# An antibody fragment against NusG, substitution by substitution

Let us begin with an arginine. It sat on a helix of our target, the transcription termination/antitermination protein NusG from Bacillota, where both chains of an antibody Fv converged on it. Every structure and binding effect here was computed, not measured.

The target: MWAANNVGSWHALFVATGHEERIKRALDKHFDDQLKFIIPKRELKERKAGKWHLVKRYLFPGYILLKGKVTVETYYRLKQIPVLARLLKNEDGPLEIEKNEIEVIKKLIGNEDGHIGISTAYKINDRVKIISGPLAGLEGYIQSVDKKHGRAKVSLRFLGEPRTVQLGIDIVDKVNVF

The starting design: VH: EVQLVESGGGLVQPGGSLRLSCAASGFDFELYSMHWVRQAPGKGLEWVGWIELVNGDTDYADSVKGRFTISADTSKNTAYLQMNSLRAEDTAVYYCARALFYFDYWGQGTLVTVSS VL: DIQMTQSPSSLSASVGDRVTITCRASQDISKYVAWYQQKPGKAPKLLIYSASKLESGVPSRFSGSGSGTDFTLTISSLQPEDFATYYCQQDLYLRKTFGQGTKVEIK

The predicted pose of the binder on its target:
Amino acid sequence: MWAANNVGSWHALFVATGHEERIKRALDKHFDDQLKFIIPKRELKERKAGKWHLVKRYLFPGYILLKGKVTVETYYRLKQIPVLARLLKNEDGPLEIEKNEIEVIKKLIGNEDGHIGISTAYKINDRVKIISGPLAGLEGYIQSVDKKHGRAKVSLRFLGEPRTVQLGIDIVDKVNVF
Amino acid sequence: EVQLVESGGGLVQPGGSLRLSCAASGFDFELYSMHWVRQAPGKGLEWVGWIELVNGDTDYADSVKGRFTISADTSKNTAYLQMNSLRAEDTAVYYCARALFYFDYWGQGTLVTVSS
Amino acid sequence: DIQMTQSPSSLSASVGDRVTITCRASQDISKYVAWYQQKPGKAPKLLIYSASKLESGVPSRFSGSGSGTDFTLTISSLQPEDFATYYCQQDLYLRKTFGQGTKVEIK
Repeated sequence: MWAANNVGSWHALFVATGHEERIKRALDKHFDDQLKFIIPKRELKERKAGKWHLVKRYLFPGYILLKGKVTVETYYRLKQIPVLARLLKNEDGPLEIEKNEIEVIKKLIGNEDGHIGISTAYKINDRVKIISGPLAGLEGYIQSVDKKHGRAKVSLRFLGEPRTVQLGIDIVDKVNVF
Repeated sequence: EVQLVESGGGLVQPGGSLRLSCAASGFDFELYSMHWVRQAPGKGLEWVGWIELVNGDTDYADSVKGRFTISADTSKNTAYLQMNSLRAEDTAVYYCARALFYFDYWGQGTLVTVSS
Repeated sequence: DIQMTQSPSSLSASVGDRVTITCRASQDISKYVAWYQQKPGKAPKLLIYSASKLESGVPSRFSGSGSGTDFTLTISSLQPEDFATYYCQQDLYLRKTFGQGTKVEIK
């Protein structure tokens, strides 16, 4: 019997490295619309060959998030995917992501695309103030900021473990207030 | 251009052995499981067994368990069905089919006749 | 194992007729049913997956419905090329099971 599992539950699927996108496409095609599959990604600016590029990197490499109720039928259907290394589970069935962990992740990814955009911020008295973007309201999770590379080091918890991830941030040097 | 081509069928006496091959091309072999499905003359489809190519796991229908063995060579993109202790009721066209969940591509089949 | 029971075992119909084939699973399999068409001497061909989703290249006169234990395949206007045997199949588990088949004959 799978306790604490409902339409609002979130789960983690561990997939073989390199198969994330193909597996998500198969999941989207072949599972009930009530199940949502998300590969969380962070948008970053990177400089290569003297040019700035907007790139997307996995938030949690090798993981696909699943929102919805995992029934016994869904579990057995998921097990049919050969490169799905495991549905994360405990002795009671599929492991639900803890509410305090997923609420932060949900704020970062916003709506349905799973993409964490670049936040905009400026300095006030040696502190960083988030003007807009996913980090608004989550300033307490920011450990440090690298203005030169446009990165905020953010402390998260995922599947019971602390994780430090770098998210995109754009520090504006001037604010024209008239 | 997914292709599945069975080979190795033929006439064999009861108690004999035969090995079927299923050569696959045009897709990522690791993403799918490979299944064998047979059809006796004038009869319906009967699932025989499967192999998961990433880890080599197999399972079999009760009617063939202990007599049939499914294997694969991923370097050749080929699955095999080793049939031992053949019986008259094993006479059928044998198909290989790929599945993520259901069979979207089938081979053309190879006939196995078990007869004295 | 999940038993799949098709009805009818055979039928005869005229071109233009609406044909309905039913399939019952021995237990709840949600929407995880596929339907196949098999013409004499040929391998089966996928028509419908997930109970109601039409495979690419399949004519729109084919449709599927159902959830739980009861499923249907419908041909809205039978064509001469639809003479074939039709099979349902549960795809909830790796151990696949098929219905016994329904032979459709054109009058």

Numbering is sequential along each chain, with no antibody scheme. Binder residues are labelled heavy-chain or light-chain.

That arginine, the target's Arg77, formed a salt bridge with light-chain Asp91 and lay against light-chain Tyr32 and heavy-chain Phe101. We compare each variant with the incumbent, the best design up to that point.

## Aspartate in place of heavy-chain Glu30, proline in place of Phe101

The complex between the target and this variant was predicted to bind far less tightly than the incumbent. Heavy-chain Phe101, in CDR-H3, had nestled among the target's His30, Phe31, Arg77, Gln80 and Ile81, while the CDR-H1 glutamate only grazed the surface. Proline lacks the aromatic ring and constrains the backbone, but no reliable structure emerged to apportion blame.

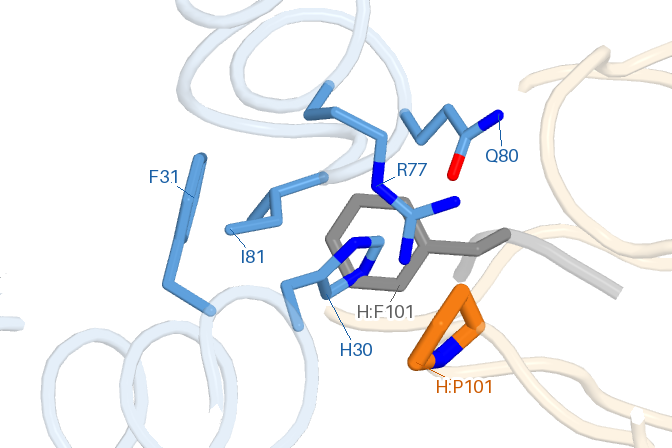
Proline (orange) in place of heavy-chain Phe101 (gray), with the target's His30, Phe31 and Arg77 (blue). Throughout, dashed lines are the polar contacts of just the one model drawn; a bond that most other predictions lack is treated as absent in the text.

## Glutamine in place of heavy-chain Leu31, tryptophan in place of Phe101

Following these substitutions, the complex showed severely impaired predicted binding and no dependable geometry. The CDR-H1 leucine had been peripheral. Tryptophan may have been too bulky for the phenylalanine's niche, though neither change was tested alone.

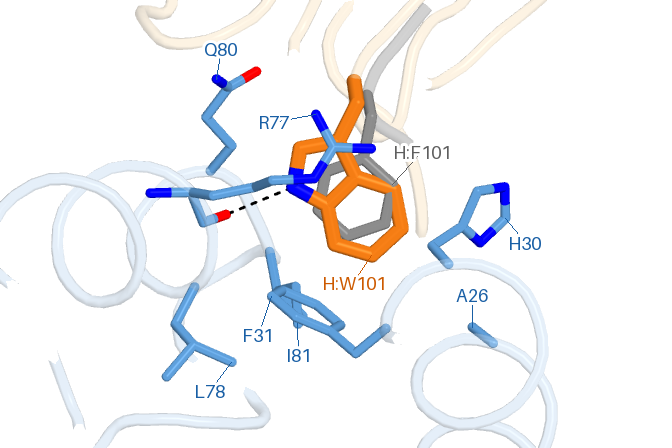
Tryptophan in place of heavy-chain Phe101, among the target's His30, Phe31, Arg77 and Ile81.

## Tryptophan in place of light-chain Lys53, serine in place of Tyr93

This pair likely made a much poorer binder than the incumbent. The CDR-L2 lysine had hydrogen-bonded to the backbone of the target's Lys29, and the CDR-L3 tyrosine had leaned on its Tyr76. Losing either could have mattered; the variant could not be placed convincingly.

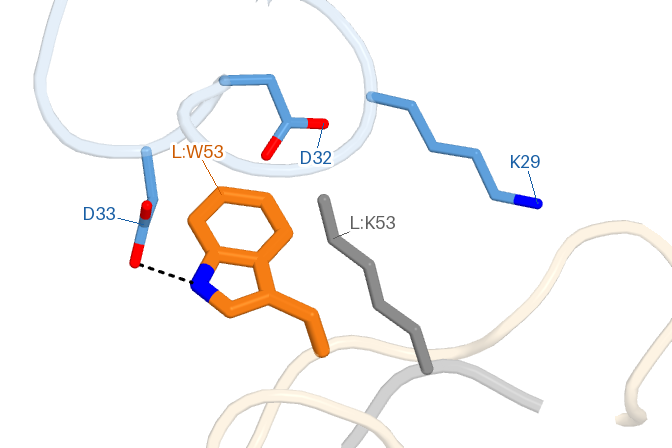
Tryptophan in place of light-chain Lys53, near the target's Lys29, Asp32 and Asp33.

## Isoleucine in place of heavy-chain Leu100

Predicted affinity after this substitution was sharply reduced. The CDR-H3 leucine had rested against the target's Ile81. Isoleucine branches closer to the backbone and perhaps fitted poorly in the loop as it then stood, but there was no trustworthy structure to check.

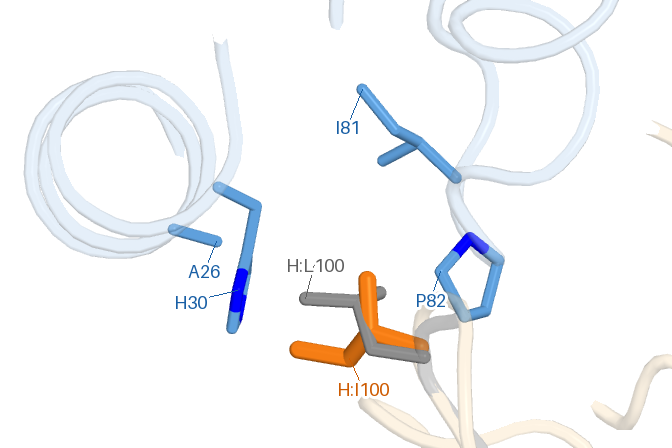
Isoleucine in place of heavy-chain Leu100, beside the target's His30 and Ile81.

## Phenylalanine in place of light-chain Tyr32

The phenylalanine variant was computed to bind far less tightly than the incumbent, and its position was uncertain. The CDR-L1 tyrosine had lain along the target's Arg77. Only a hydroxyl was removed, which suggests that this polar group suited its charged surroundings.

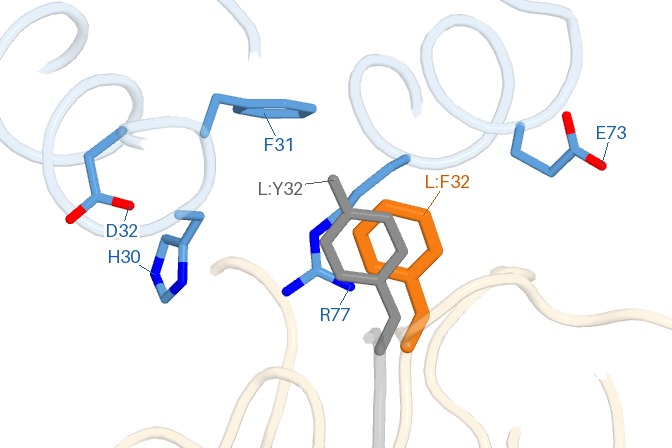
Phenylalanine in place of light-chain Tyr32, near the target's Asp32, Glu73 and Arg77.

## Threonine in place of heavy-chain Phe101, aspartate in place of light-chain Ser50

Following both changes, modelled binding was greatly impaired, with no credible arrangement of the complex. Threonine would fill less of the phenylalanine's niche, and aspartate put a charge where the CDR-L2 serine had skimmed the target's His30 and Arg77. Either could have been responsible.

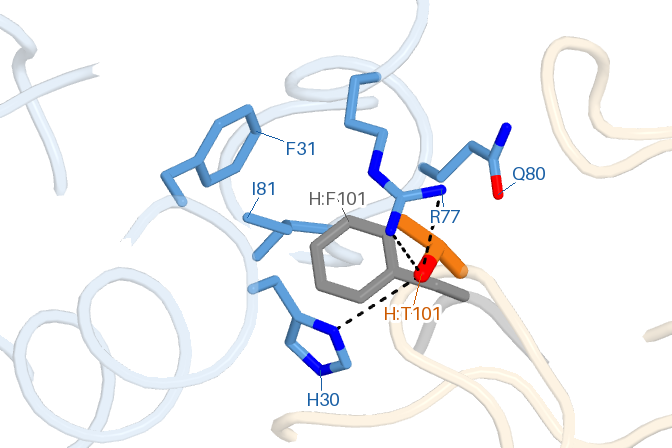
Threonine in place of heavy-chain Phe101, with the target's His30, Arg77 and Gln80.

## Isoleucine in place of heavy-chain Leu100, histidine in place of Phe101

Together these likely gave a better binder than the incumbent, and both were carried forward. The histidine kept most of the phenylalanine's packing and added hydrogen bonds to the target's His30 and to both side chain and backbone of its Arg77. The isoleucine settled against the target's His30, and light-chain Leu92 gained contact with the arginine.

Recall that isoleucine alone had fared badly, so on that background histidine made the difference. This niche apparently welcomed a flat ring that could also hydrogen-bond.

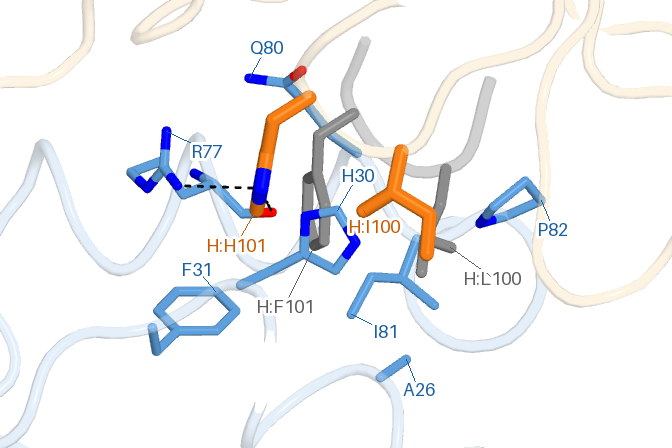
Isoleucine and histidine in place of heavy-chain Leu100 and Phe101, among the target's His30, Phe31, Arg77 and Ile81.

## Asparagine in place of heavy-chain His101, histidine in place of light-chain Leu94

Expected affinity after these substitutions fell far below the new incumbent's, and no clear binding mode remained. Asparagine can hydrogen-bond but has no ring, so polarity alone may have been insufficient. However, the CDR-L3 leucine that had touched the target's Gln80 was also gone.

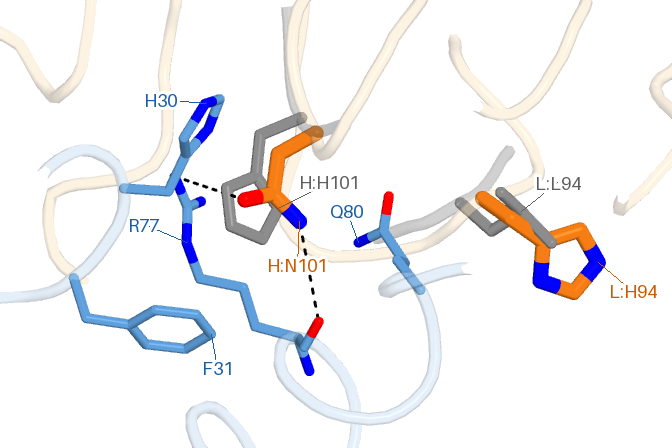
Asparagine in place of heavy-chain His101 and histidine in place of light-chain Leu94, with the target's His30, Arg77 and Gln80.

## Alanine in place of heavy-chain Phe29, aspartate in place of Glu30

This CDR-H1 variant was predicted to bind more tightly than the incumbent, and replaced it. In the outgoing design, the glutamate had hydrogen-bonded to the target's His19 and paired with its Arg22. The shorter aspartate formed salt bridges with the target's Arg22 and Arg86, plus a backbone-to-backbone hydrogen bond with its Val83. Heavy-chain His101 also gained a bond to the backbone of the target's His30.

The phenylalanine had made no steady contact, and alanine merely brushed the target's Pro82. Smaller side chains may have let the loop approach more closely, but the credit belongs to the pair.

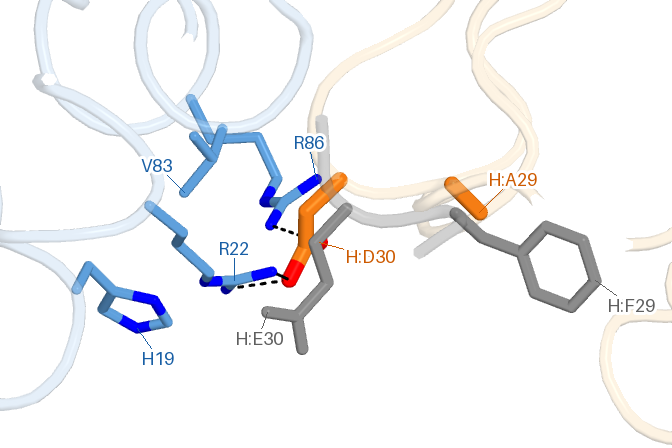
Alanine and aspartate in place of heavy-chain Phe29 and Glu30, near the target's Arg22, Val83 and Arg86.

## Leucine in place of heavy-chain Ile100, phenylalanine in place of His101

Following this return to the original CDR-H3, the complex showed impaired predicted binding. Packing survived, but these positions lost their hydrogen bonds to the target's His30 and Arg77. Farther off, heavy-chain Asp30 lost its backbone bond, and light-chain Asp28 approached the target's like-charged Glu73. Hydrophobic contact alone seemed a poorer match for the niche.

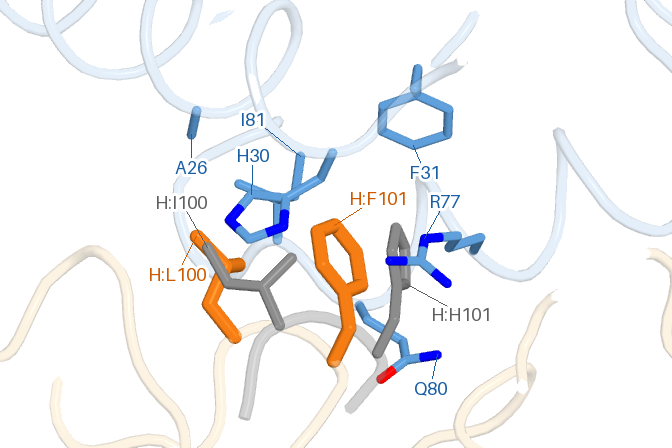
Leucine and phenylalanine in place of heavy-chain Ile100 and His101, with the target's His30, Arg77 and Ile81.

## Serine in place of heavy-chain Tyr32, glutamine in place of light-chain Asp91

These substitutions likely made a poorer binder than the incumbent. Neutral glutamine gave up the CDR-L3 aspartate's salt bridge to the target's Arg77, along with backbone hydrogen bonds to its Arg77 and Gln80. CDR-H3 also lost bonds to the target's His30, though heavy-chain His101 gained a different one. The CDR-H1 tyrosine had hardly reached the target, so the missing charge is a plausible cause, but it was not isolated.

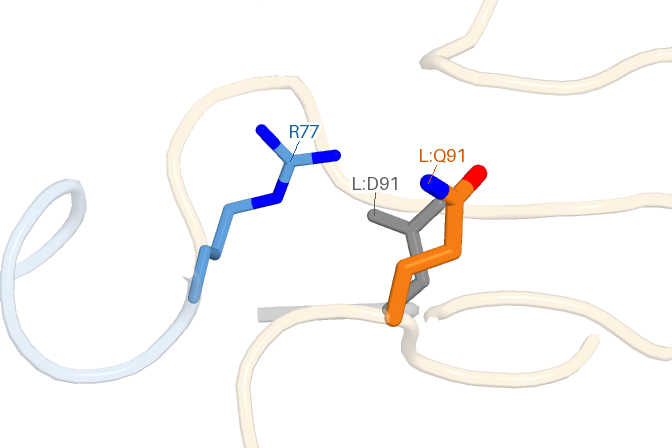
Glutamine in place of light-chain Asp91, beside the target's Arg77.

## Leucine in place of light-chain Tyr32

Computed affinity after this substitution was reduced. Leucine touched the target's Glu73 as well as its Arg77, and light-chain Glu55 gained a salt bridge to the target's Lys29. Yet heavy-chain Ile100, His101 and Tyr102 lost hydrogen bonds to the target's His30. As with phenylalanine earlier, a nonpolar side chain seemed unable to stand in for tyrosine.

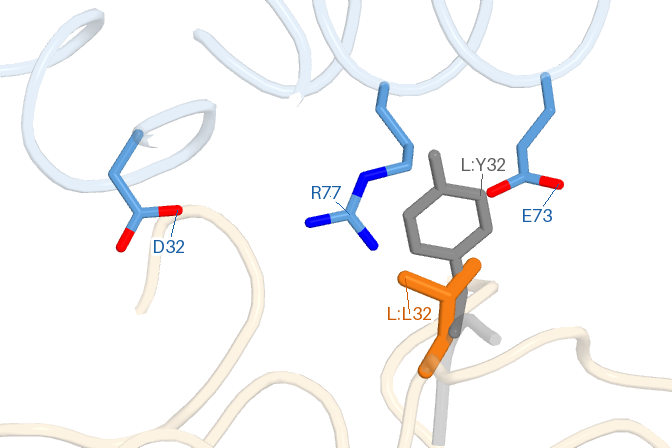
Leucine in place of light-chain Tyr32, near the target's Asp32, Glu73 and Arg77.

## Methionine in place of heavy-chain Ser33

The methionine variant was predicted to bind about as tightly as the incumbent, which stayed. The longer CDR-H1 side chain lay against the target's Gln80 and Pro82, which serine had scarcely reached. CDR-H3 again lost hydrogen bonds to the target's His30, perhaps cancelling the gain.

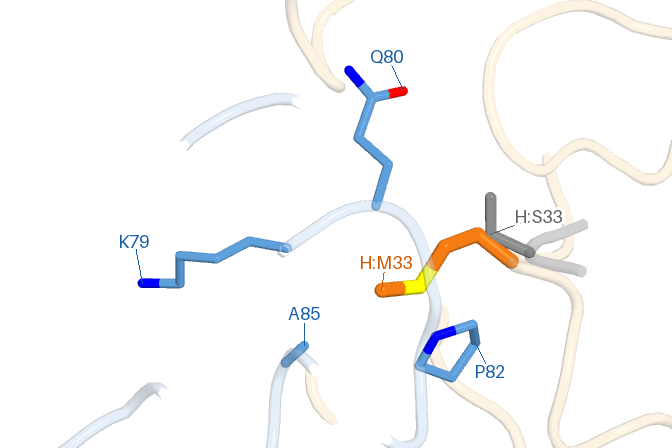
Methionine in place of heavy-chain Ser33, by the target's Gln80 and Pro82.

## Arginine in place of light-chain Leu94, tyrosine in place of Lys96

Following these CDR-L3 substitutions, modelled binding was essentially unchanged, and neither was kept. Arginine preserved the leucine's contact with the target's Gln80, while tyrosine lost the lysine's hydrogen bond to it. Gains elsewhere, including a bond from light-chain Tyr32 to the target's Glu73, may have balanced this and other losses.

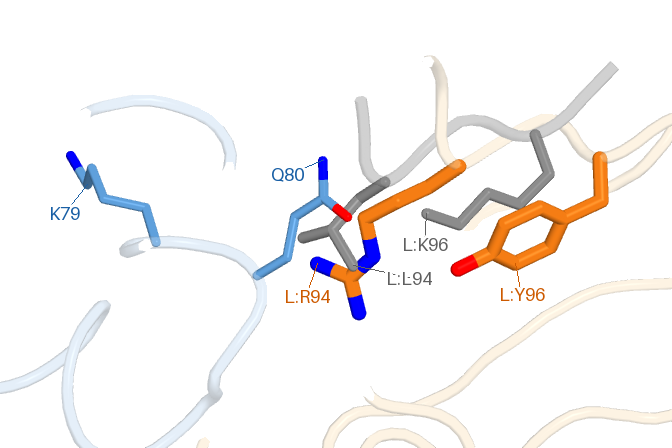
Arginine and tyrosine in place of light-chain Leu94 and Lys96, beside the target's Lys79 and Gln80.

## Phenylalanine in place of heavy-chain Glu52

This CDR-H2 substitution likely gave a better binder than the incumbent, and it was kept. The glutamate had touched the target's Pro82 and formed a salt bridge with its Arg86. Phenylalanine gave up that bridge and covered the target's Pro82 and Ala85. Burying this nonpolar patch was presumably worth more than the ion pair.

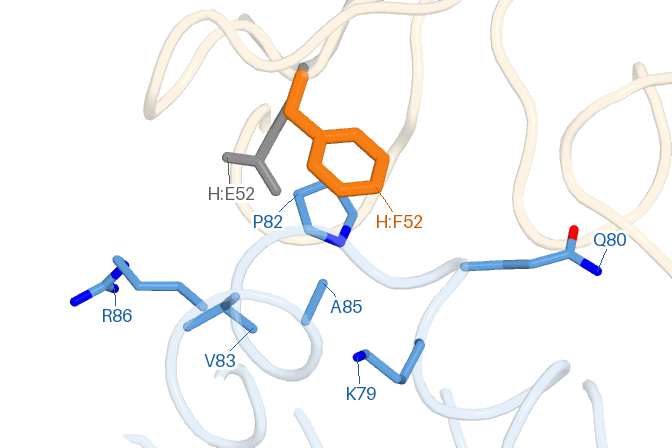
Phenylalanine in place of heavy-chain Glu52, with the target's Pro82, Ala85 and Arg86.

## What this target wants

That brings us to the best design overall: VH: EVQLVESGGGLVQPGGSLRLSCAASGFDADLYSMHWVRQAPGKGLEWVGWIFLVNGDTDYADSVKGRFTISADTSKNTAYLQMNSLRAEDTAVYYCARAIHYFDYWGQGTLVTVSS VL: DIQMTQSPSSLSASVGDRVTITCRASQDISKYVAWYQQKPGKAPKLLIYSASKLESGVPSRFSGSGSGTDFTLTISSLQPEDFATYYCQQDLYLRKTFGQGTKVEIK

It carried heavy-chain Ala29, Asp30, Phe52, Ile100 and His101 with an unchanged light chain. It was predicted to bind far better than the start, through a confidently modelled interface.

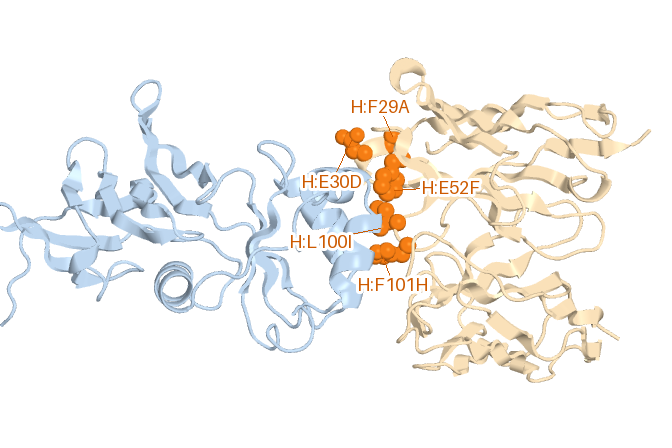
The final complex, with the target pale blue, the binder pale orange and the substituted side chains as orange spheres.

At the centre, the predictions favored a compact, hydrogen-bonding ring, heavy-chain His101, between the target's His30 and Arg77, flanked by heavy-chain Ile100 and Tyr102. They favored keeping acidic Asp91 and hydroxyl-bearing Tyr32 of the light chain against that arginine. Farther out, they preferred a short acid at heavy-chain position 30, paired with alanine at 29, facing the target's Arg22, and a hydrophobic ring at heavy-chain position 52 over the target's Pro82 and Ala85.

They disfavored phenylalanine or leucine at light-chain position 32, and heavy-chain Ile100 next to Phe101. Proline, tryptophan, threonine or asparagine at heavy-chain position 101, and glutamine at light-chain position 91, also looked best avoided, though each was tried only alongside another substitution.